The target is a FAS1 domain-containing protein from Streptomycetaceae.

Target sequence: MATAISHNPDFATFVALVKKAGLTSRLNTAKDVTLFVPTNEAFKKLTTAQLDQIKNNEAQLRKVVKYHVAEKKIAPDLLPNGVFSTWEGTTLSTSGSDRTFKVNDTAKILCGNIKTANATVYTIDTVLTPK

Starting minibinder: DIVRRLFRSVRRTIKIVKRLIKKFPKKYRKALRKILRQLKVFLKNAKGQSEKIAIEAREVLIRNMAKEINKSKISKKLRRILNRLARKLMKILQ

Backbone model:
Amino acid sequence: MATAISHNPDFATFVALVKKAGLTSRLNTAKDVTLFVPTNEAFKKLTTAQLDQIKNNEAQLRKVVKYHVAEKKIAPDLLPNGVFSTWEGTTLSTSGSDRTFKVNDTAKILCGNIKTANATVYTIDTVLTPK
Amino acid sequence: DIVRRLFRSVRRTIKIVKRLIKKFPKKYRKALRKILRQLKVFLKNAKGQSEKIAIEAREVLIRNMAKEINKSKISKKLRRILNRLARKLMKILQ
Repeated sequence: MATAISHNPDFATFVALVKKAGLTSRLNTAKDVTLFVPTNEAFKKLTTAQLDQIKNNEAQLRKVVKYHVAEKKIAPDLLPNGVFSTWEGTTLSTSGSDRTFKVNDTAKILCGNIKTANATVYTIDTVLTPK
Repeated sequence: DIVRRLFRSVRRTIKIVKRLIKKFPKKYRKALRKILRQLKVFLKNAKGQSEKIAIEAREVLIRNMAKEINKSKISKKLRRILNRLARKLMKILQ
């Protein structure tokens, strides 16, 4: 999972955060999970202060990265209306119709079902934060 | 059991929406099928989850239904019926 996304430059920021959080091995071995990968463009929507708060606090960094991992294999037909636990410990929701889906009513799913050996991956246009 | 009452109410709502698809003009079928899908997917995702997650999922379902109803091009009568169904789901846990 983490290895599969590491070769795409569009995900470089998120991959670096996963490595800094020490979660690369856990993501590569996880089963029955879904990863929501923010693109580099998604990170550009954050202010410098918001990004620094994530990068410069190890506990916050781990919390944010964990929040992008849902504890269920979410097939596309489950996206219209769902609530799922995350590795962070709180939930995220999915909603939408007509192939337009969002996480937490804000992050648009850009591309789904990126092929990996062990998991489901969706790309998103907004960084998810726990609340 | 609150979860049992919730699922029963959602299943009843599914039956009502199926009848609305047959009774209303075909031009509203797309909008009604989207509402139907939200209800069916709710049951599929919430089955086997904790009571806390099911209660949270109910709130998400109601919000998603309201968004779909509001953006749909449907008659005032059909909108009123669908909004009433959403309100019934909201009141289940009261």

All structures and binding effects here are computed predictions, not laboratory measurements.

## Mutant 1

Should we worry that the binder changes V41Y and L61S might wreck binding?

Prediction: Yes, binding is expected to worsen greatly. In the starting design, V41 on helix 2 rests against target L78, P80 and N81, and L61 on helix 3 also meets N81. The mutant has no reliable placement. Tyrosine may be too bulky, or serine too small and polar.

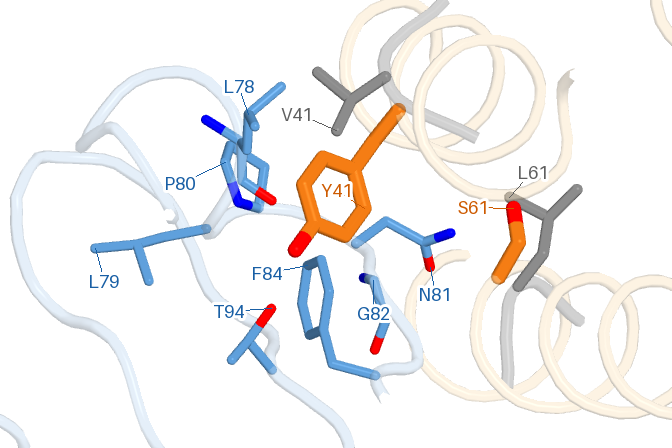
V41Y and L61S on the earlier pose near target L78, P80 and N81, with old side chains gray, new ones orange and target residues blue. Each close-up shows one of several predicted models, with close polar atoms joined by dashes; only those that persist from model to model count as bonds in the text.

## Mutant 2

Is binding stronger or weaker with N45Q, E56D and E68M?

Prediction: Much weaker, with no dependable pose. Binder N45 normally hydrogen-bonds to the target backbone at L78 and N81, and E56 to target T91, while E68 only grazes target S97. Such bonds depend on reach, so altering side-chain length may break them.

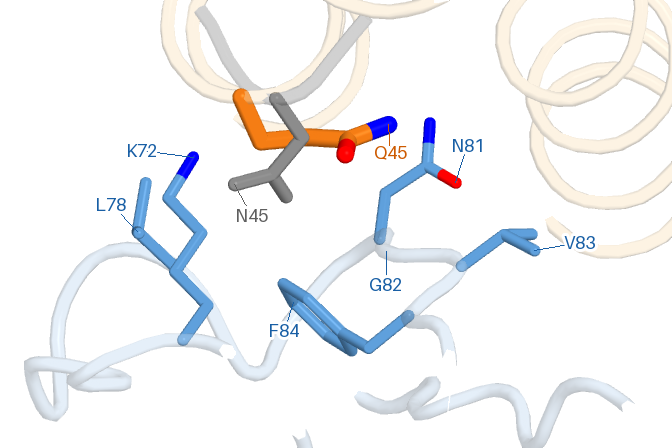
N45Q beside target L78, N81, G82 and F84.

## Mutant 3

Is the binder likely to gain or lose affinity with N45L, E56H and L61I?

Prediction: Likely to lose a great deal. The binder sits differently, and none of the three positions keeps a steady contact. Leucine lacks the amide through which N45 bonds to the target backbone, which is one plausible cause.

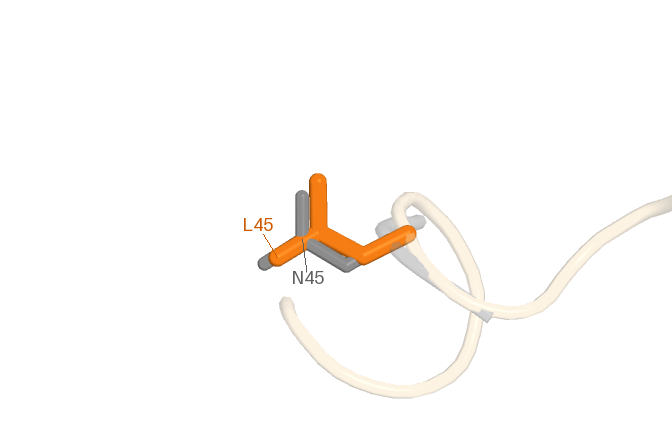
N45L, with the earlier binder overlaid on the mutant's pose.

## Mutant 4

Do Q38R and N45L make binding tighter or looser than in the best design so far?

Prediction: Far looser, and the placement is uncertain. Binder Q38 only brushes target N81, so losing N45's hydrogen bonds seems the likelier cause, although the long arginine could also interfere.

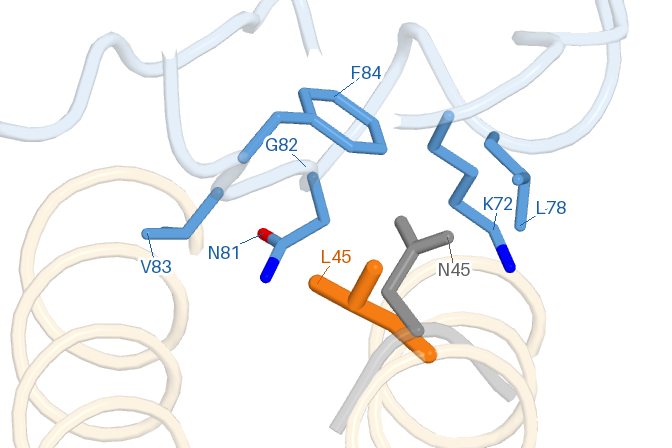
N45L near target L78, N81, G82 and F84.

## Mutant 5

How do Q38T and K67R alter the interaction with the target?

Prediction: The interaction is enhanced. The compact T38 settles against target N81, and R67 keeps the salt bridge that lysine makes with target D105. Binder E68 and K71 also gain hydrogen bonds to target S97. Either change could be responsible, and both carry forward.

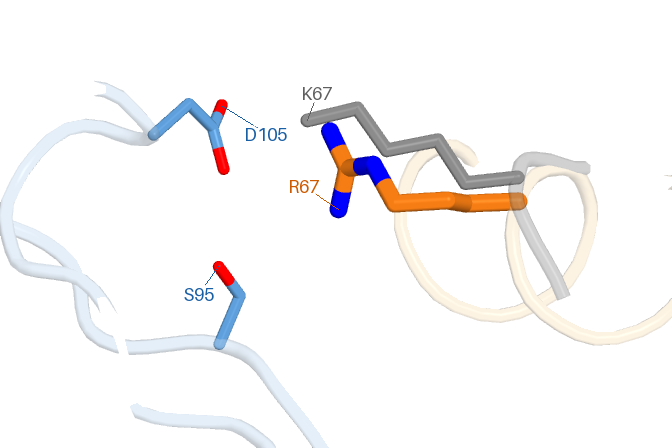
K67R with target S95 and D105.

## Mutant 6

Is there reason to fear that adding T13I, K34R and K44I harms binding?

Prediction: No, binding is expected to improve. Like the lysine before it, R34 lies against target S97 and forms a salt bridge with target D98. I44 gives up a salt bridge to target D77 but stays against target L78, a suitably nonpolar partner. Position 13 on helix 1 has no steady target contact either way.

Elsewhere, binder N64 gains a hydrogen bond to the backbone of target T94, while N45 loses its packing against target L78. No single change can be credited, and all three join the best design so far.

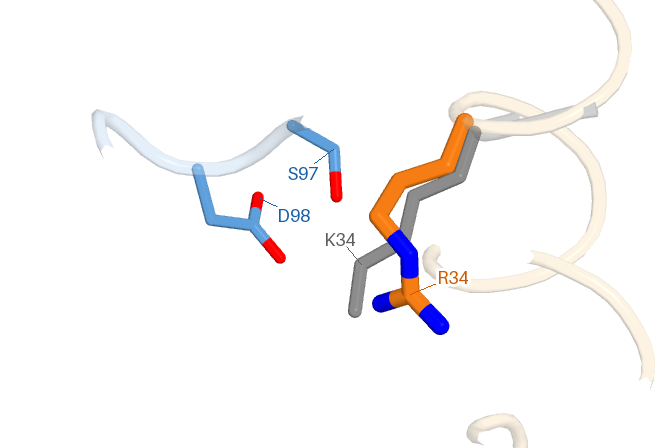
K34R with target S97 and D98.

## Mutant 7

Which word fits binding after E56I, N64H and R67M: stronger or weaker?

Prediction: Weaker, by a wide margin. Helix 3 loses E56's hydrogen bond to target T91, N64's bonds to target N81 and T94, and R67's salt bridge. The binder shifts, and of the new residues only M67 even grazes the target, at S85.

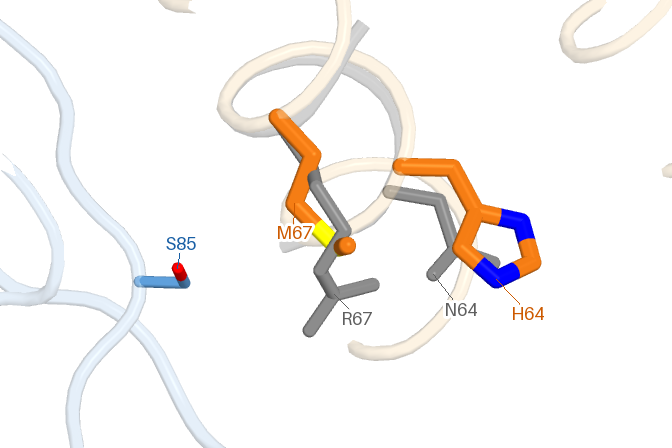
N64H and R67M near target S85, with the earlier binder overlaid on the mutant's pose.

## Mutant 8

Should affinity rise or fall with K30E and V41L?

Prediction: It is likely to fall sharply, and no convincing pose emerges. K30 lies at the edge of contact with target D98, which glutamate might repel. Leucine may also crowd valine's place against target L78, P80 and N81.

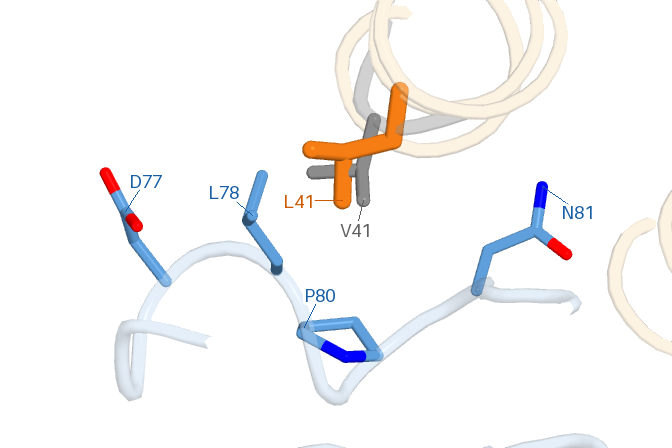
V41L beside target L78, P80 and N81.

## Mutant 9

Would a mutant with N45V and E68Q hold the target more tightly or more loosely?

Prediction: Much more loosely. The pose changes, and both N45's bonds to the target backbone and E68's bond to target S97 disappear. Valine's side chain cannot hydrogen-bond, which may contribute.

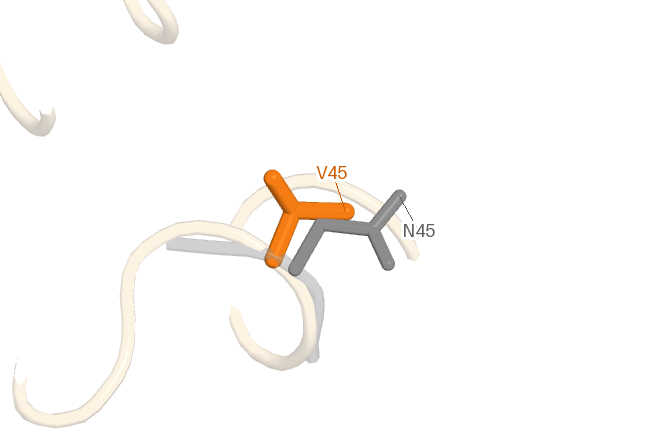
N45V, with the earlier binder overlaid on the mutant's pose.

## Mutant 10

What do R37K, E56D and L61M do to the interaction?

Prediction: The interaction is diminished. K37 keeps arginine's contact with target P80, though binder V41 loses its own. D56, probably too short, loses the bond to target T91 and only skims target V83, while M61 loosens against target N81. A new bond from binder T38's backbone to that asparagine apparently does not compensate.

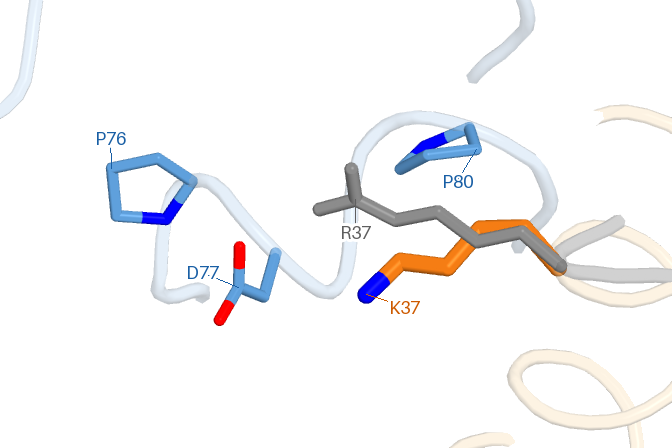
R37K near target P76, D77 and P80.

## Mutant 11

Should we be concerned about binding with K30Y, A57N and R67H?

Prediction: Yes, it is expected to be far worse. Y30 gains a hydrogen bond to target D98, and N57 bonds to the backbone of target V83, where alanine simply packs. However, H67 loses the salt bridge to target D105, and binder R34, R37 and T38 lose packing against target S97, P80 and N81, respectively. New hydrogen bonds need not mean a better fit.

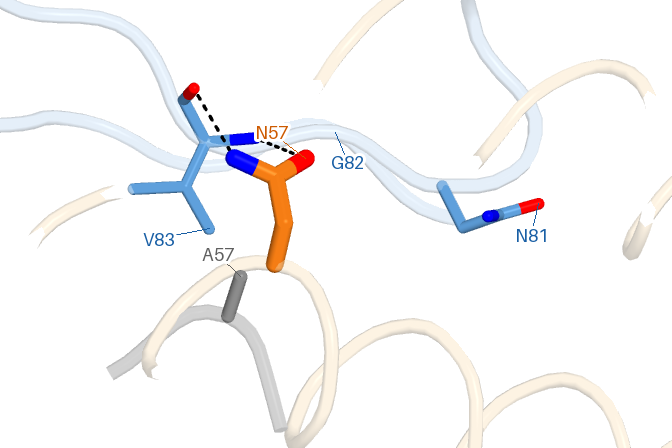
A57N beside target N81, G82 and V83.

## Mutant 12

Do Q49G and A57N make binding stronger or weaker?

Prediction: Much weaker. N57 again bonds to the backbone of target V83, and the same helix 2 packing is lost, this time with R67 intact. The repetition suggests that a larger residue at 57 unseats the binder. Glycine, which removes Q49's faint contact with target V83, could also loosen the binder's loop.

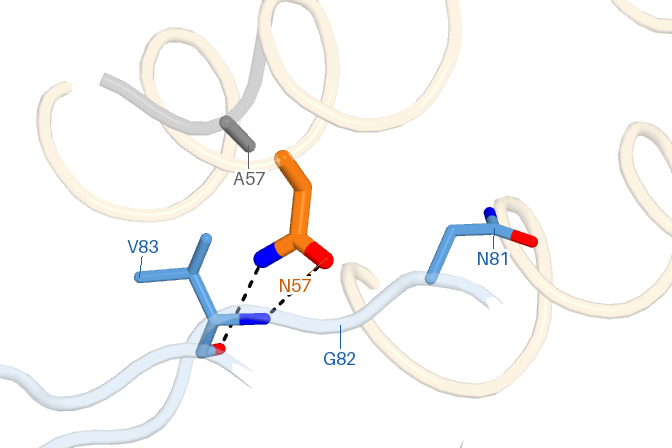
A57N with target N81, G82 and V83.

## Mutant 13

Are V41I and N45A likely to raise or lower affinity?

Prediction: Likely to lower it greatly. The binder adopts another pose in which neither position steadily meets the target. Alanine cannot replace N45's hydrogen bonds, so isoleucine's own effect remains unclear.

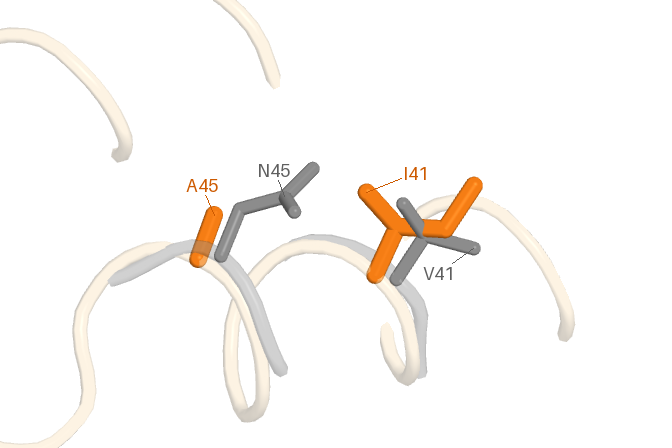
N45A and V41I, with the earlier binder overlaid on the mutant's pose.

## Mutant 14

With V41F and F42K, is binding tighter or looser than in the best design so far?

Prediction: Far looser, without a trustworthy pose. An aromatic ring at 41 may not fit against target L78, P80 and N81. Binder F42 hardly reaches target N81, but putting a charge there might disturb the binder's own packing.

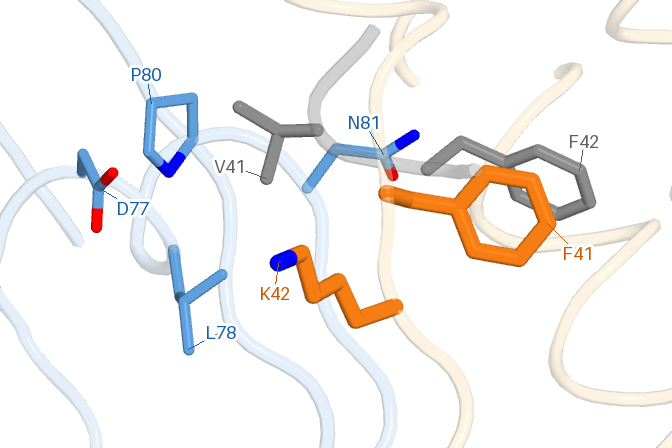
V41F and F42K near target L78, P80 and N81.

## Mutant 15

How does the interaction respond to A57E and L61Y?

Prediction: It is greatly diminished. Both larger residues add contacts, including hydrogen bonds from E57 to target T91 and from Y61 to the backbone of target V83. Yet binder E56 loses its hold on those same residues, suggesting that the newcomers displace a useful neighbor.

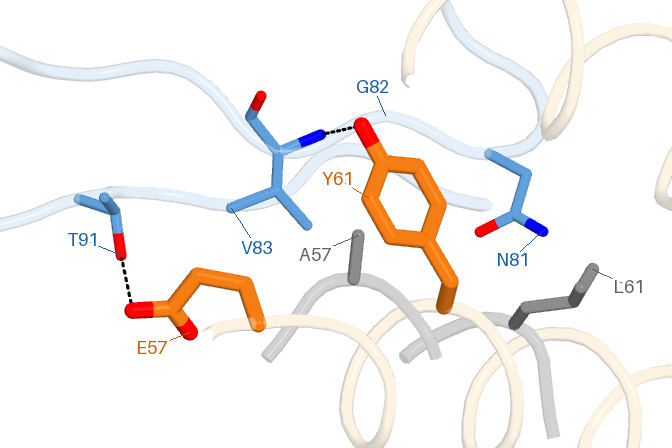
L61Y and A57E with target N81, G82, V83 and T91.

## Mutant 16

Should we worry that I44R, E56L and R67E might spoil binding?

Prediction: Yes, a large loss is expected. R44 restores a salt bridge to target D77, but L56 cannot hydrogen-bond to target T91, and binder N64 loses its bond to target T94. E67 also replaces a salt bridge with a negative charge beside target D105, probably repelling it.

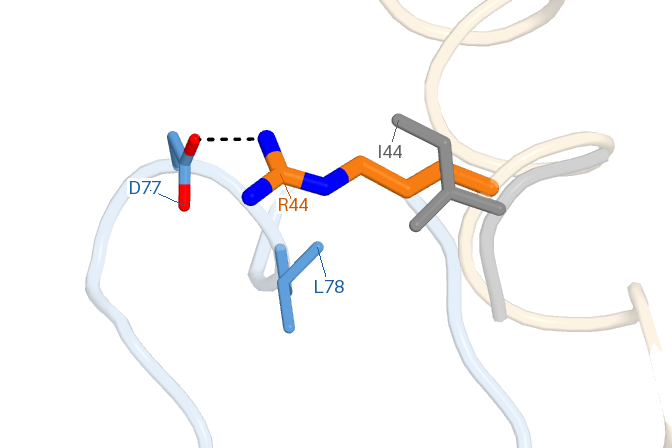
I44R beside target D77 and L78.

## Mutant 17

Is binding better described as stronger or weaker after R37G and V41A?

Prediction: Neither; it is about equal. A41 still meets target L78, P80 and N81, while G37 keeps little of arginine's contact with P80. Smaller residues seem tolerated here, but neither change carries forward.

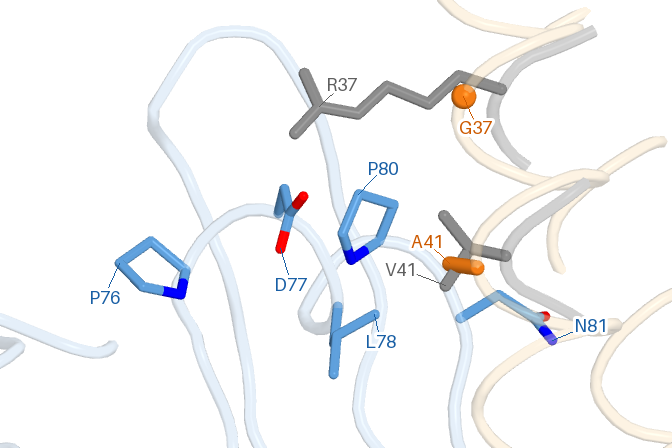
V41A and R37G near target L78, P80 and N81.

## Mutant 18

Is a mutant with T38H and A57V likely to gain or lose affinity?

Prediction: Likely to lose much of it. The binder moves, giving up T38's contact with target N81 and A57's with target V83. Both replacements are larger, so crowding at either site is plausible.

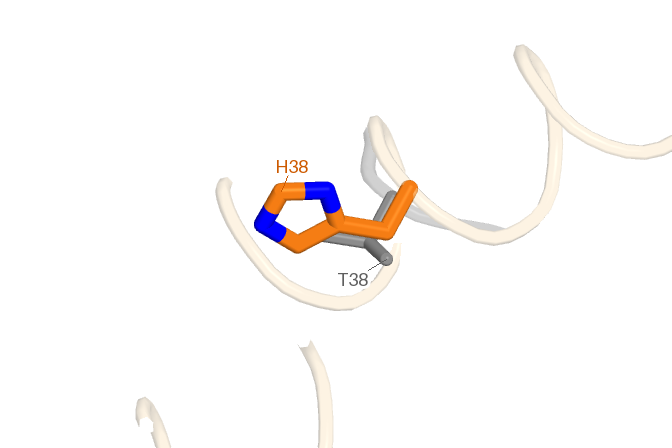
T38H, with the earlier binder overlaid on the mutant's pose.

## The resulting design

The best design overall carries T13I, K34R, Q38T, K44I and K67R, from mutants 5 and 6. It is predicted to bind better than the starting design, with a confidently modelled interface.

Final sequence: DIVRRLFRSVRRIIKIVKRLIKKFPKKYRKALRRILRTLKVFLINAKGQSEKIAIEAREVLIRNMAREINKSKISKKLRRILNRLARKLMKILQ

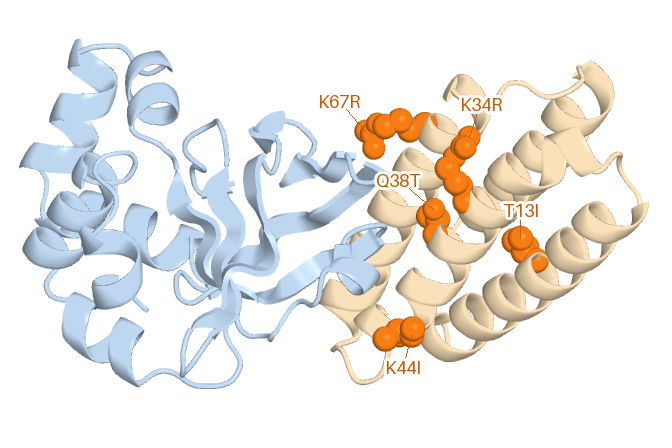
The final complex, with the target pale blue, the binder pale orange and the changed side chains as orange spheres.

On binder helix 2, the predictions favor asparagine at 45 to bond with the target backbone at L78 and N81. Every mutant replacing it fares far worse, though always alongside other changes. They also favor a small nonpolar residue at 41. The best combination adds threonine at 38 against target N81, isoleucine at 44 against target L78 and arginine at 34 opposite target D98.

On helix 3, they favor glutamate at 56 to reach target T91, alanine at 57 and valine at 60 against target V83, and leucine at 61 against target N81. Binder N64 supplies hydrogen bonds to target N81 and T94, as E68 and K71 do to target S97. Positive charges at 63 and 67 pair with target D105.

The predictions argue against extra bulk at binder positions 41 and 57, a negative charge at 67, and new hydrogen bonds gained at the cost of existing packing.